Biochemist: What is the target, and where does the nanobody sit?

Structural biologist: It is the UPF0102 protein KDC26_01270, from the Terrabacteria group. The site spans a helix, the loop after it and a nearby strand. All structures and outcomes here are computed, not measured.

Biochemist: The target sequence is: MSDTRSVGKQAEDRAANYLLGLGYTLVTRRFKSSRGEIDLIALDGETLVFVEVKYRARGHERAAEAVGWTKQQRFHQAVKEYLAKADHPPMPSRYDLITLDEKSIRHEQDAFRPE

The starting nanobody, numbered sequentially, is: QVQLVESGGGPVEAGGSLRLSCAASGRIFSTSNMAWFRQAPGKEREFLSVLGKDGKPYSIADSVKGRFTMSRDPAKITVYLQMNGLKPEDTAVYYCAAFVKERRGDTTKFVTEADWGQGTQVTVSS

Modelled complex:
Amino acid sequence: MSDTRSVGKQAEDRAANYLLGLGYTLVTRRFKSSRGEIDLIALDGETLVFVEVKYRARGHERAAEAVGWTKQQRFHQAVKEYLAKADHPPMPSRYDLITLDEKSIRHEQDAFRPE
Amino acid sequence: QVQLVESGGGPVEAGGSLRLSCAASGRIFSTSNMAWFRQAPGKEREFLSVLGKDGKPYSIADSVKGRFTMSRDPAKITVYLQMNGLKPEDTAVYYCAAFVKERRGDTTKFVTEADWGQGTQVTVSS
């Protein structure tokens, strides 16, 4: 049985490579804020994409099961802190979920919207 | 039905050049972003370059920028990685990958699966 932290890092790396394969630009990994963290931040053209990454031993989850309300609020707070610190103009953004199991990736664009 | 076959690897001296090829099916070639990655022993797979079916997107990783160039040849249904100024740290298995973006359902959900080749070994001697 693999180390949970190691599996999570591997999943994050796989998600990053997937986004690069779609032509996204990676901006930051593991942005930490006072109340939460964002696994990946990327650019899809001119759109900022804030990404939650989850590894699934039991297969892929729906967005509602993967990211509960409390996690969504913490994620949103981290996004607000990122944007307050960022040195770039306001731009459209979205929140994506990437779930992975041992052999597959599911990418759910615009998977949740706070409020 | 779908196969990505890398070739052109081998031993090369530092400072040398190699051109890697990735042969793909016509369907994969016409519908996918094609990418090169590499994996050195004991290291994680590293992104090198991506090139879309219409020439966009195109990017090269900073670690190899200025030395590696990716291109497509529609007539041969092949993508290439031209590698110049090779260094011992470029020693790795080089993989071709295809990324197909799919939309499913009545929401903005997407399910994407990368196809990978078997890899070709590049060994750069000092």
């Amino acid at each position: 049985m693999s180390d949970t932290r190691s599996v999570g890092k591997q999943a994050e790396d796989r998600a990053a490579n997937y986004l690069l394969g779609l032509g996204y630009t990676l901006v930051t990994r593991r942005f930490k804020s006072s109340r939460g963290e964002i696994d990946l931040i990327a650019l899809d053209g001119e759109t900022l994409v804030f990404v939650e990454v989850k590894y699934r031993a039991r297969g892929h989850e729906r967005a509602a099961e993967a990211v509960g309300w409390t996690k969504q609020q913490r994620f949103h707070q981290a996004v607000k802190e990122y944007l307050a610190k960022a040195d770039h103009p306001p731009m459209p953004s979205r929140y994506d979920l990437i779930t992975l199991d041992e052999k597959s990736i599911r990418h759910e664009q615009d998977a949740f919207r706070p409020e | 039905q779908v196969q990505l076959v890398e070739s052109g690897g081998g031993p090369v001296e530092a400072g040398g050049s190699l051109r890697l090829s990735c042969a793909a099916s016509g369907r994969i070639f016409s519908t996918s972003n094609m990418a090169w990655f590499r994996q050195a022993p004991g290291k994680e797979r590293e992104f090198l370059s991506v090139l879309g079916k219409d020439g966009k997107p195109y990017s090269i990783a900073d670690s190899v920028k200025g030395r590696f160039t990716m291109s497509r040849d529609p007539a041969k249904i092949t993508v290439y990685l031209q590698m110049n100024g090779l260094k011992p740290e470029d020693t790795a298995v080089y993989y071709c990958a295809a990324f197909v973006k799919e939309r499913r359902g009545d929401t903005t959900k997407f399910v994407t699966e990368a196809d990978w080749g078997q890899g070709t070994q590049v060994t750069v001697s000092s």

Would aspartate in place of the binder's Phe99 and tyrosine in place of Thr108 disrupt binding? In CDR3, Phe99 rests on target Tyr18 and Gly21, while Thr108 grazes target Glu108.

Structural biologist: Yes, predicted binding is badly disrupted, with no reliable placement. Burying a charge where a ring lay is probably costly.

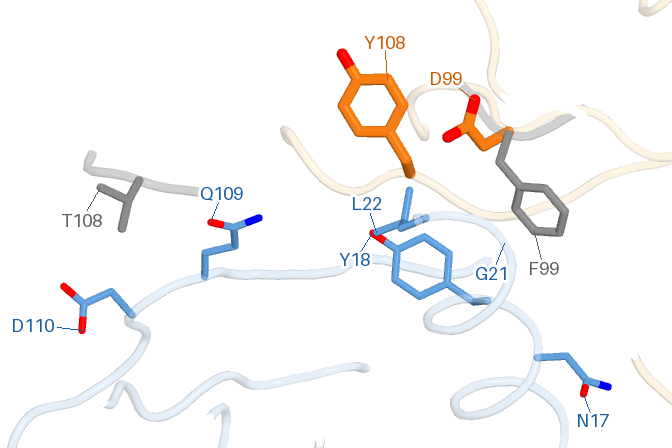
Aspartate in place of Phe99 and tyrosine in place of Thr108, old side chains gray and new orange, with target Tyr18, Gly21 and Gln109 in blue. Throughout, dashed lines are the polar contacts of just the one model drawn; the text follows the consensus of the predictions, so the two can differ.

Biochemist: Do tryptophan in place of Phe110 and glutamine in place of Thr112 improve on the start? In CDR3, Phe110 brushes target Arg106 and His107; Thr112 leans on target Tyr18.

Structural biologist: No, predicted binding declines. Trp110 lies against target Arg106, but Gln112 makes no lasting contact. Losing the Tyr18 contact may outweigh the gain.

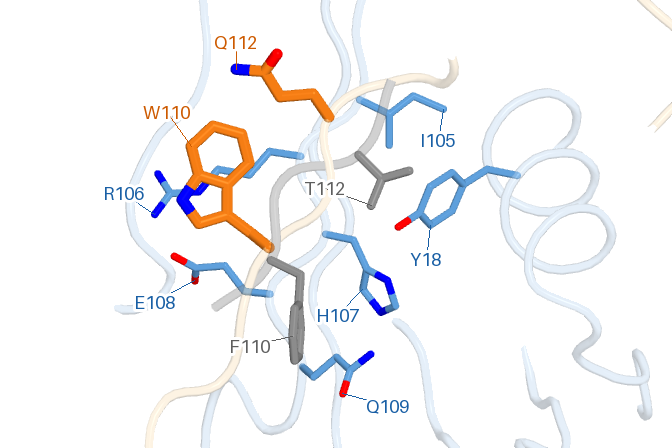
Tryptophan in place of Phe110 and glutamine in place of Thr112, with target Tyr18 and Arg106.

Biochemist: Aspartate in place of Pro57 and isoleucine in place of Val111: keep or toss? CDR2's Pro57 meets target Gly23, and CDR3's Val111 meets target Arg106.

Structural biologist: Toss; modelled binding worsens sharply, and the pose is uncertain. Proline's rigidity may matter, though neither change is isolated.

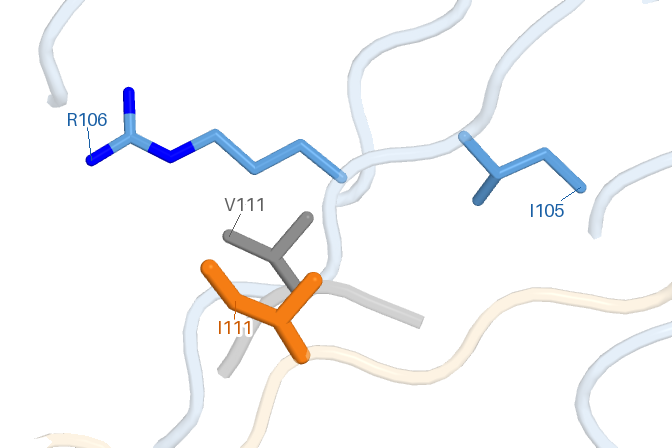
Isoleucine in place of Val111, with target Ile105 and Arg106.

Biochemist: True or false: glutamine in place of Phe110 and leucine in place of Glu113 boost affinity. Both only skim the target strand, Glu113 at Lys103 through Ile105.

Structural biologist: False; predicted affinity falls steeply, with no dependable pose. Such light contacts don't explain it.

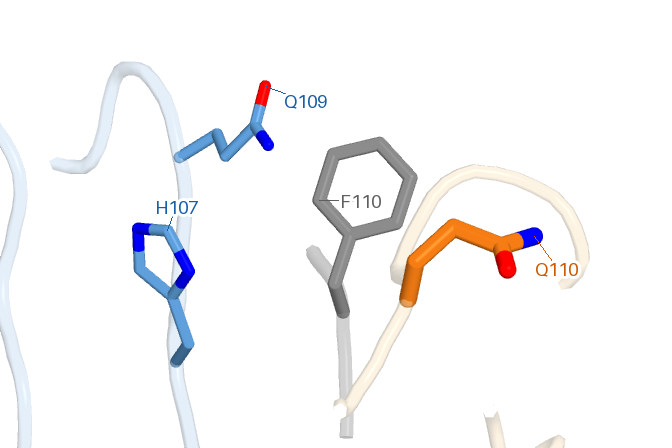
Glutamine in place of Phe110, with target His107 and Gln109.

Biochemist: Are serine in place of Asn33 and leucine in place of Phe99 an upgrade? CDR1's Asn33 hydrogen-bonds to the target backbone at Gly21 and Leu22, beside Phe99's patch.

Structural biologist: No, a large predicted downgrade, without convincing docking. Serine may be too short for those bonds, and leucine lacks the flat ring.

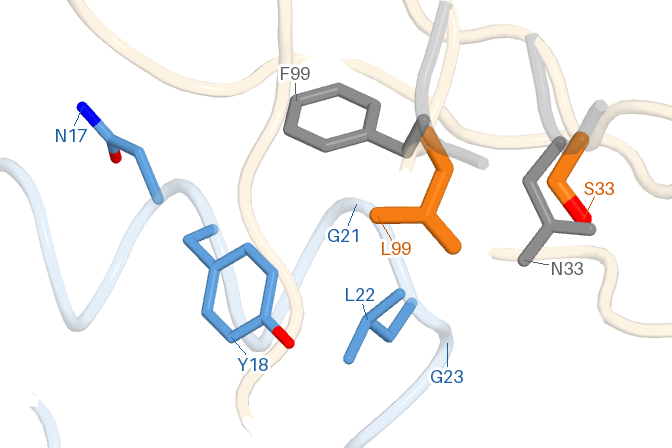
Serine in place of Asn33 and leucine in place of Phe99, with target Tyr18, Gly21 and Leu22.

Biochemist: Would tyrosine in place of Thr108 and methionine in place of Thr112 disrupt binding? The threonines sit by target Glu108 and Tyr18, respectively.

Structural biologist: Yes, severely, in a prediction that finds no clear pose. Both replacements are bulkier and might crowd the interface.

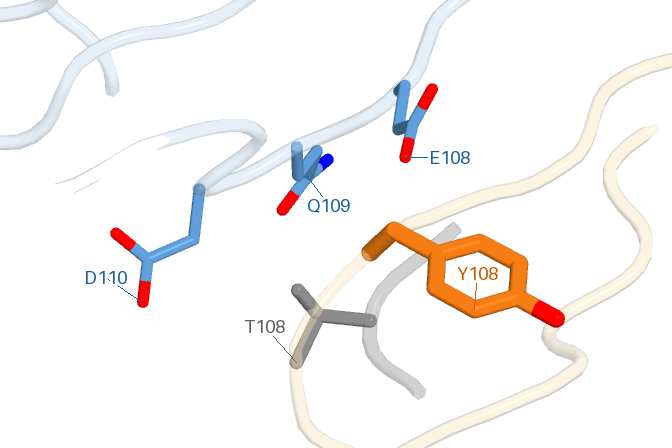
Tyrosine in place of Thr108, with target Glu108 and Gln109.

Biochemist: At those same contacts, do isoleucine in place of Thr108 and proline in place of Thr112 improve binding?

Structural biologist: No, computed binding declines greatly, leaving placement unresolved. Proline lacks a backbone NH and could distort CDR3.

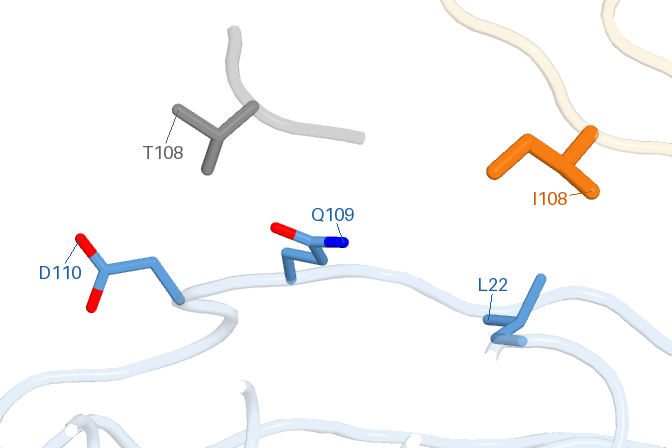
Isoleucine in place of Thr108, with target Gln109 and Asp110.

Biochemist: Asparagine in place of Phe99, on the target helix, and serine in place of Thr108, by the strand: keep or toss?

Structural biologist: Toss; expected binding is far worse, with no trustworthy pose. A small polar amide probably covers the helix poorly.

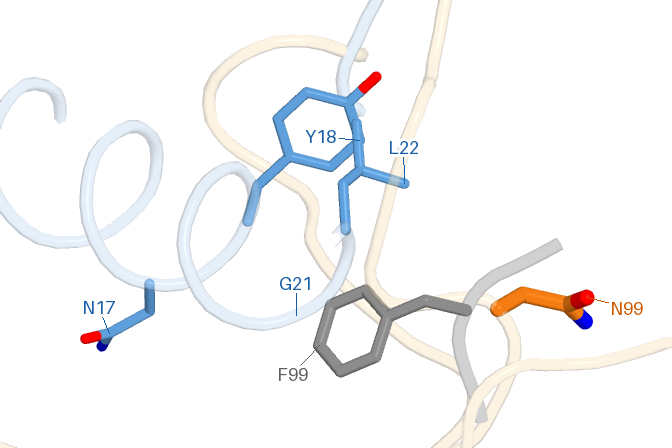
Asparagine in place of Phe99, with target Tyr18 and Gly21.

Biochemist: True or false: arginine in place of Lys101 and valine in place of Thr112 raise affinity over the start. CDR3's Lys101 just reaches target Leu22; Thr112 rests on target Tyr18.

Structural biologist: True, predicted affinity rises, and both carry forward. The pose shifts, and Arg101 hydrogen-bonds to target Gln109. Val112 nestles against target Leu22, His107 and Gln109, its backbone bonding to Tyr18 and to His107's backbone.

Binder Ala35 and Phe37 gain contact with target Gly21, while Asn33 loses its bond there. Binder Glu44 meets target Arg14 and escapes the like charge of Asp13. Valine is threonine's nonpolar lookalike and may seat better along the strand, but arginine could share the credit.

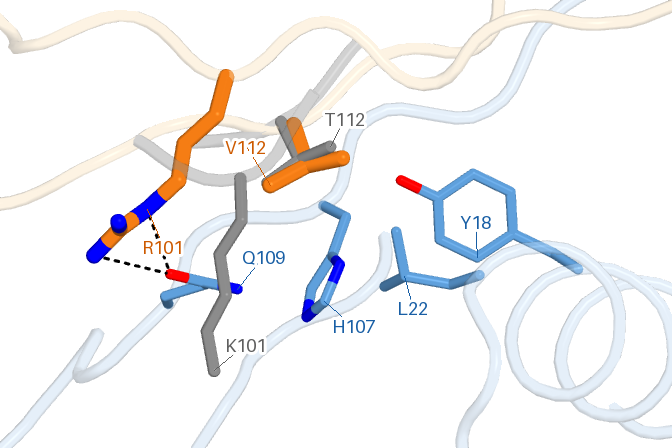
Arginine in place of Lys101 and valine in place of Thr112, with target Tyr18, His107 and Gln109.

Biochemist: Are leucine in place of Pro57 and glutamine in place of Glu113 an upgrade on the best design so far? Pro57 contacts target Gly23; Glu113 now skims target Tyr18, Ile105 and Arg106.

Structural biologist: No, a steep predicted downgrade, with no firm placement. Losing proline's stiffness or glutamate's charge might be responsible.

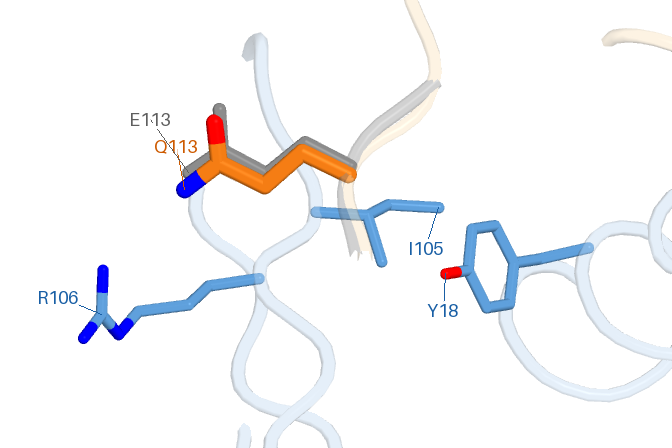
Glutamine in place of Glu113, with target Tyr18, Ile105 and Arg106.

Biochemist: Would leucine in place of Phe99 and proline in place of Ala114 disrupt binding? Phe99 covers target Tyr18, Gly21 and Leu22; CDR3's Ala114 grazes that tyrosine.

Structural biologist: Yes, modelled binding suffers badly, and docking is unreliable. Every step replacing Phe99 has fared poorly, suggesting its ring matters, though each included another change.

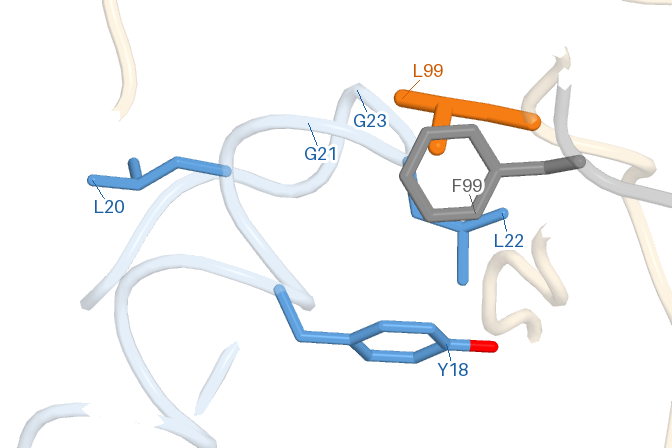
Leucine in place of Phe99, with target Tyr18, Gly21 and Leu22.

Biochemist: Do phenylalanine in place of Asn33 and glycine in place of Pro57 improve binding? Asn33 bonds to target Leu22's backbone, and Pro57 meets target Gly23.

Structural biologist: No, predicted binding drops sharply, with no credible pose. The ring cannot make that bond, and glycine may loosen CDR2.

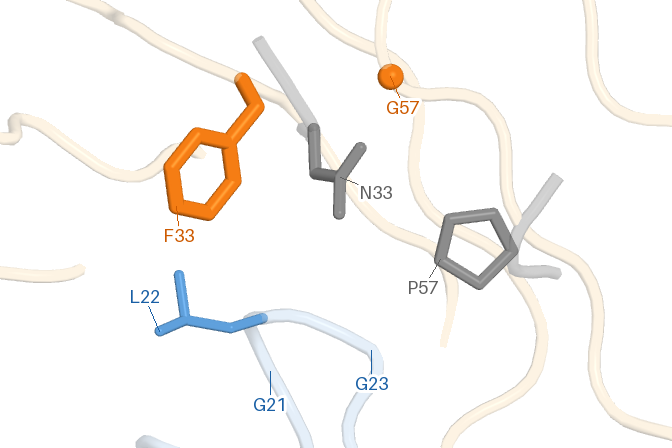
Phenylalanine in place of Asn33 and glycine in place of Pro57, with target Leu22 and Gly23.

Biochemist: Isoleucine in place of Val50 and histidine in place of Lys109: keep or toss? CDR2's Val50 touches target Gly21 and Gly23; CDR3's Lys109 bonds to target Asp110's backbone.

Structural biologist: Toss; computed binding is much worse, and the placement doubtful. Histidine may lack lysine's reach.

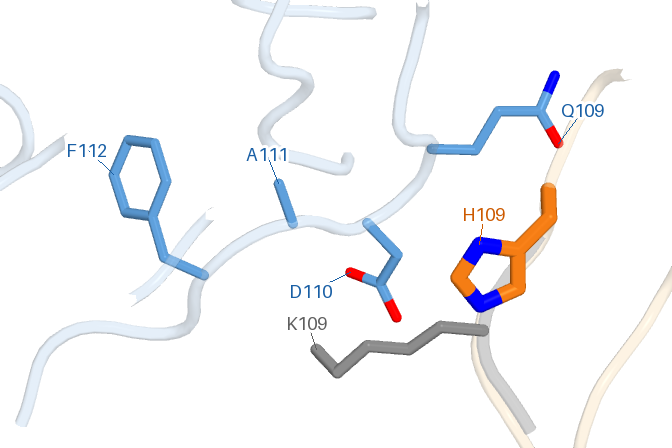
Histidine in place of Lys109, with target Gln109 and Asp110.

Biochemist: True or false: phenylalanine in place of Ala35 and glutamate in place of Arg101 boost affinity. CDR1's Ala35 abuts target Gly21, and Arg101 bonds to target Gln109.

Structural biologist: False; predicted affinity plunges, with no clear docking. The ring may not fit, and glutamate cannot donate hydrogen bonds as arginine does.

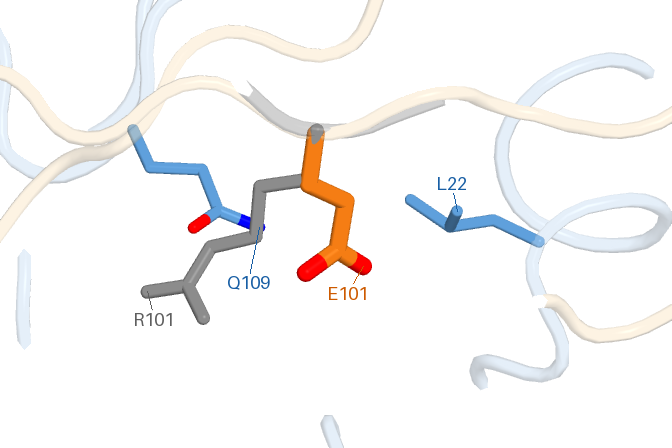
Glutamate in place of Arg101, with target Leu22 and Gln109.

Biochemist: Are histidine in place of Val50 and aspartate in place of Ala114 an upgrade? Val50 lies on target Gly21 and Gly23, while Ala114 brushes target Tyr18.

Structural biologist: Yes, a predicted upgrade, and both are kept. His50 spans target Gly21, Leu22 and Gly23. Asp114 forms a salt bridge with target Arg14 and touches Ile105. Broader coverage and charge pairing could each help.

The pose shifts again. Binder Asn33 trades its bond to target Leu22 for packing, and Ala35 and Phe37 leave target Gly21. Binder Glu44 makes a salt bridge with target Lys9 but nears Asp13 again.

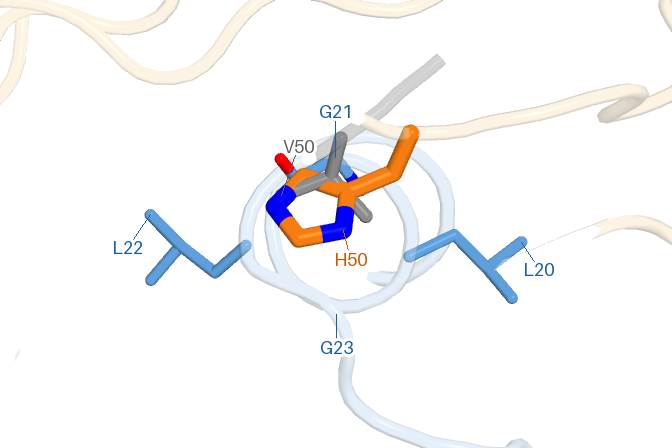
Histidine in place of Val50, with target Gly21, Leu22 and Gly23.

Biochemist: Would leucine in place of Thr108 and histidine in place of Asp114 disrupt binding? Thr108 now pairs backbones with target Gln109, and Asp114 holds target Arg14.

Structural biologist: Yes, predicted binding is heavily disrupted, with no reliable pose. Losing the salt bridge is a plausible cause.

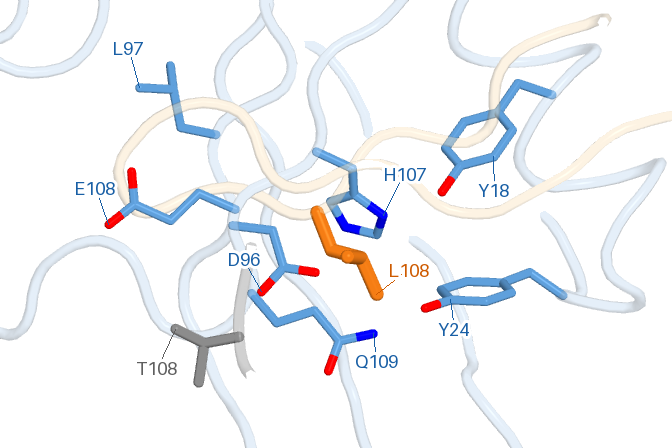
Leucine in place of Thr108, with target His107, Glu108 and Gln109.

Biochemist: Do tyrosine in place of Phe110 and leucine in place of Val112 improve on the best design so far? Phe110 pairs backbones with target His107 and touches Gln109. Val112 pairs with target Ile105, resting against it and Tyr18.

Structural biologist: No, modelled binding declines greatly, and placement is uncertain. Leucine lacks valine's strand-favoring beta branch, which may unsettle the pairing.

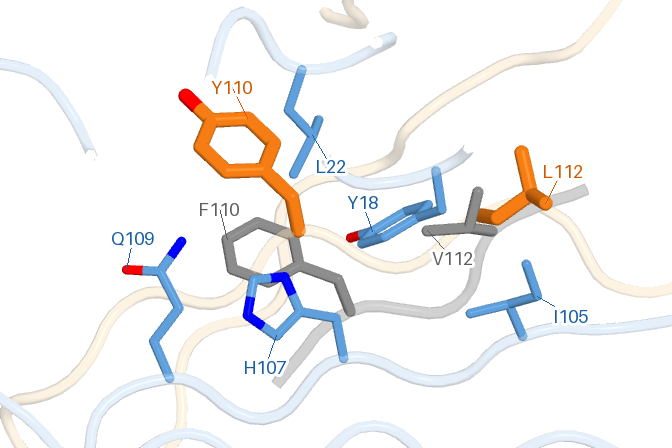
Tyrosine in place of Phe110 and leucine in place of Val112, with target Tyr18, Ile105 and His107.

Biochemist: Phenylalanine in place of Asn33, against target Leu22, and glycine in place of Val112, against target Tyr18 and Ile105: keep or toss?

Structural biologist: Toss; predicted binding is far worse. The nanobody docks differently, with Phe33 against target Val27 and His88 and its backbone bonded to Asp87. Gly112 holds no steady contact, suggesting an anchor is lost.

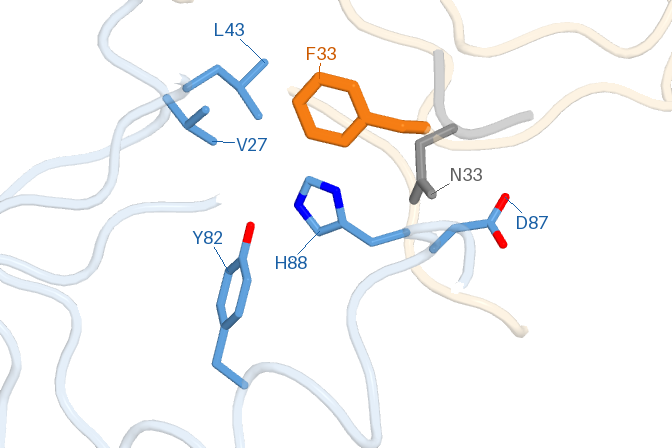
Phenylalanine in place of Asn33, with target Val27, Asp87 and His88.

Biochemist: Which design is best overall?

Structural biologist: The one carrying His50, Arg101, Val112 and Asp114. Its predicted binding is far better than the start's, with moderate confidence in the interface. Its sequence is: QVQLVESGGGPVEAGGSLRLSCAASGRIFSTSNMAWFRQAPGKEREFLSHLGKDGKPYSIADSVKGRFTMSRDPAKITVYLQMNGLKPEDTAVYYCAAFVRERRGDTTKFVVEDDWGQGTQVTVSS

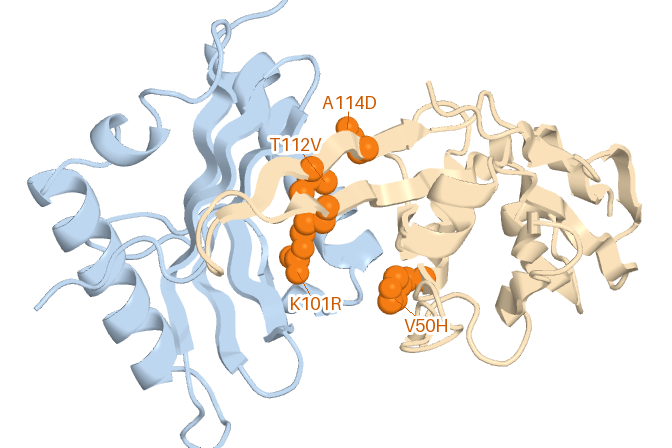
The final complex, target pale blue and binder pale orange, with changed side chains as orange spheres.

Biochemist: So what does this target want from a binder?

Structural biologist: The predictions favor rings over the target's helix and loop: Phe99 on Tyr18 and Gly21, and His50 across Gly21 to Gly23, where glycines leave room. Framework Phe37 and Trp116 cover target Asn17, and Phe47 covers target Leu20.

They also favor an extended CDR3, with Thr108, Phe110 and Val112 pairing backbones with target Gln109, His107 and Ile105. Binder position 112 seems to suit a compact, nonpolar, beta-branched side chain. A long hydrogen-bond donor at 101 reaches target Tyr18, and an acid at 114 complements target Arg14.

They disfavor losing the binder's Phe99 or Pro57, replacing Asn33, Thr108 or Phe110, and putting longer side chains, glycine or proline at 112. Because changes always come in pairs, each single-position preference remains an inference.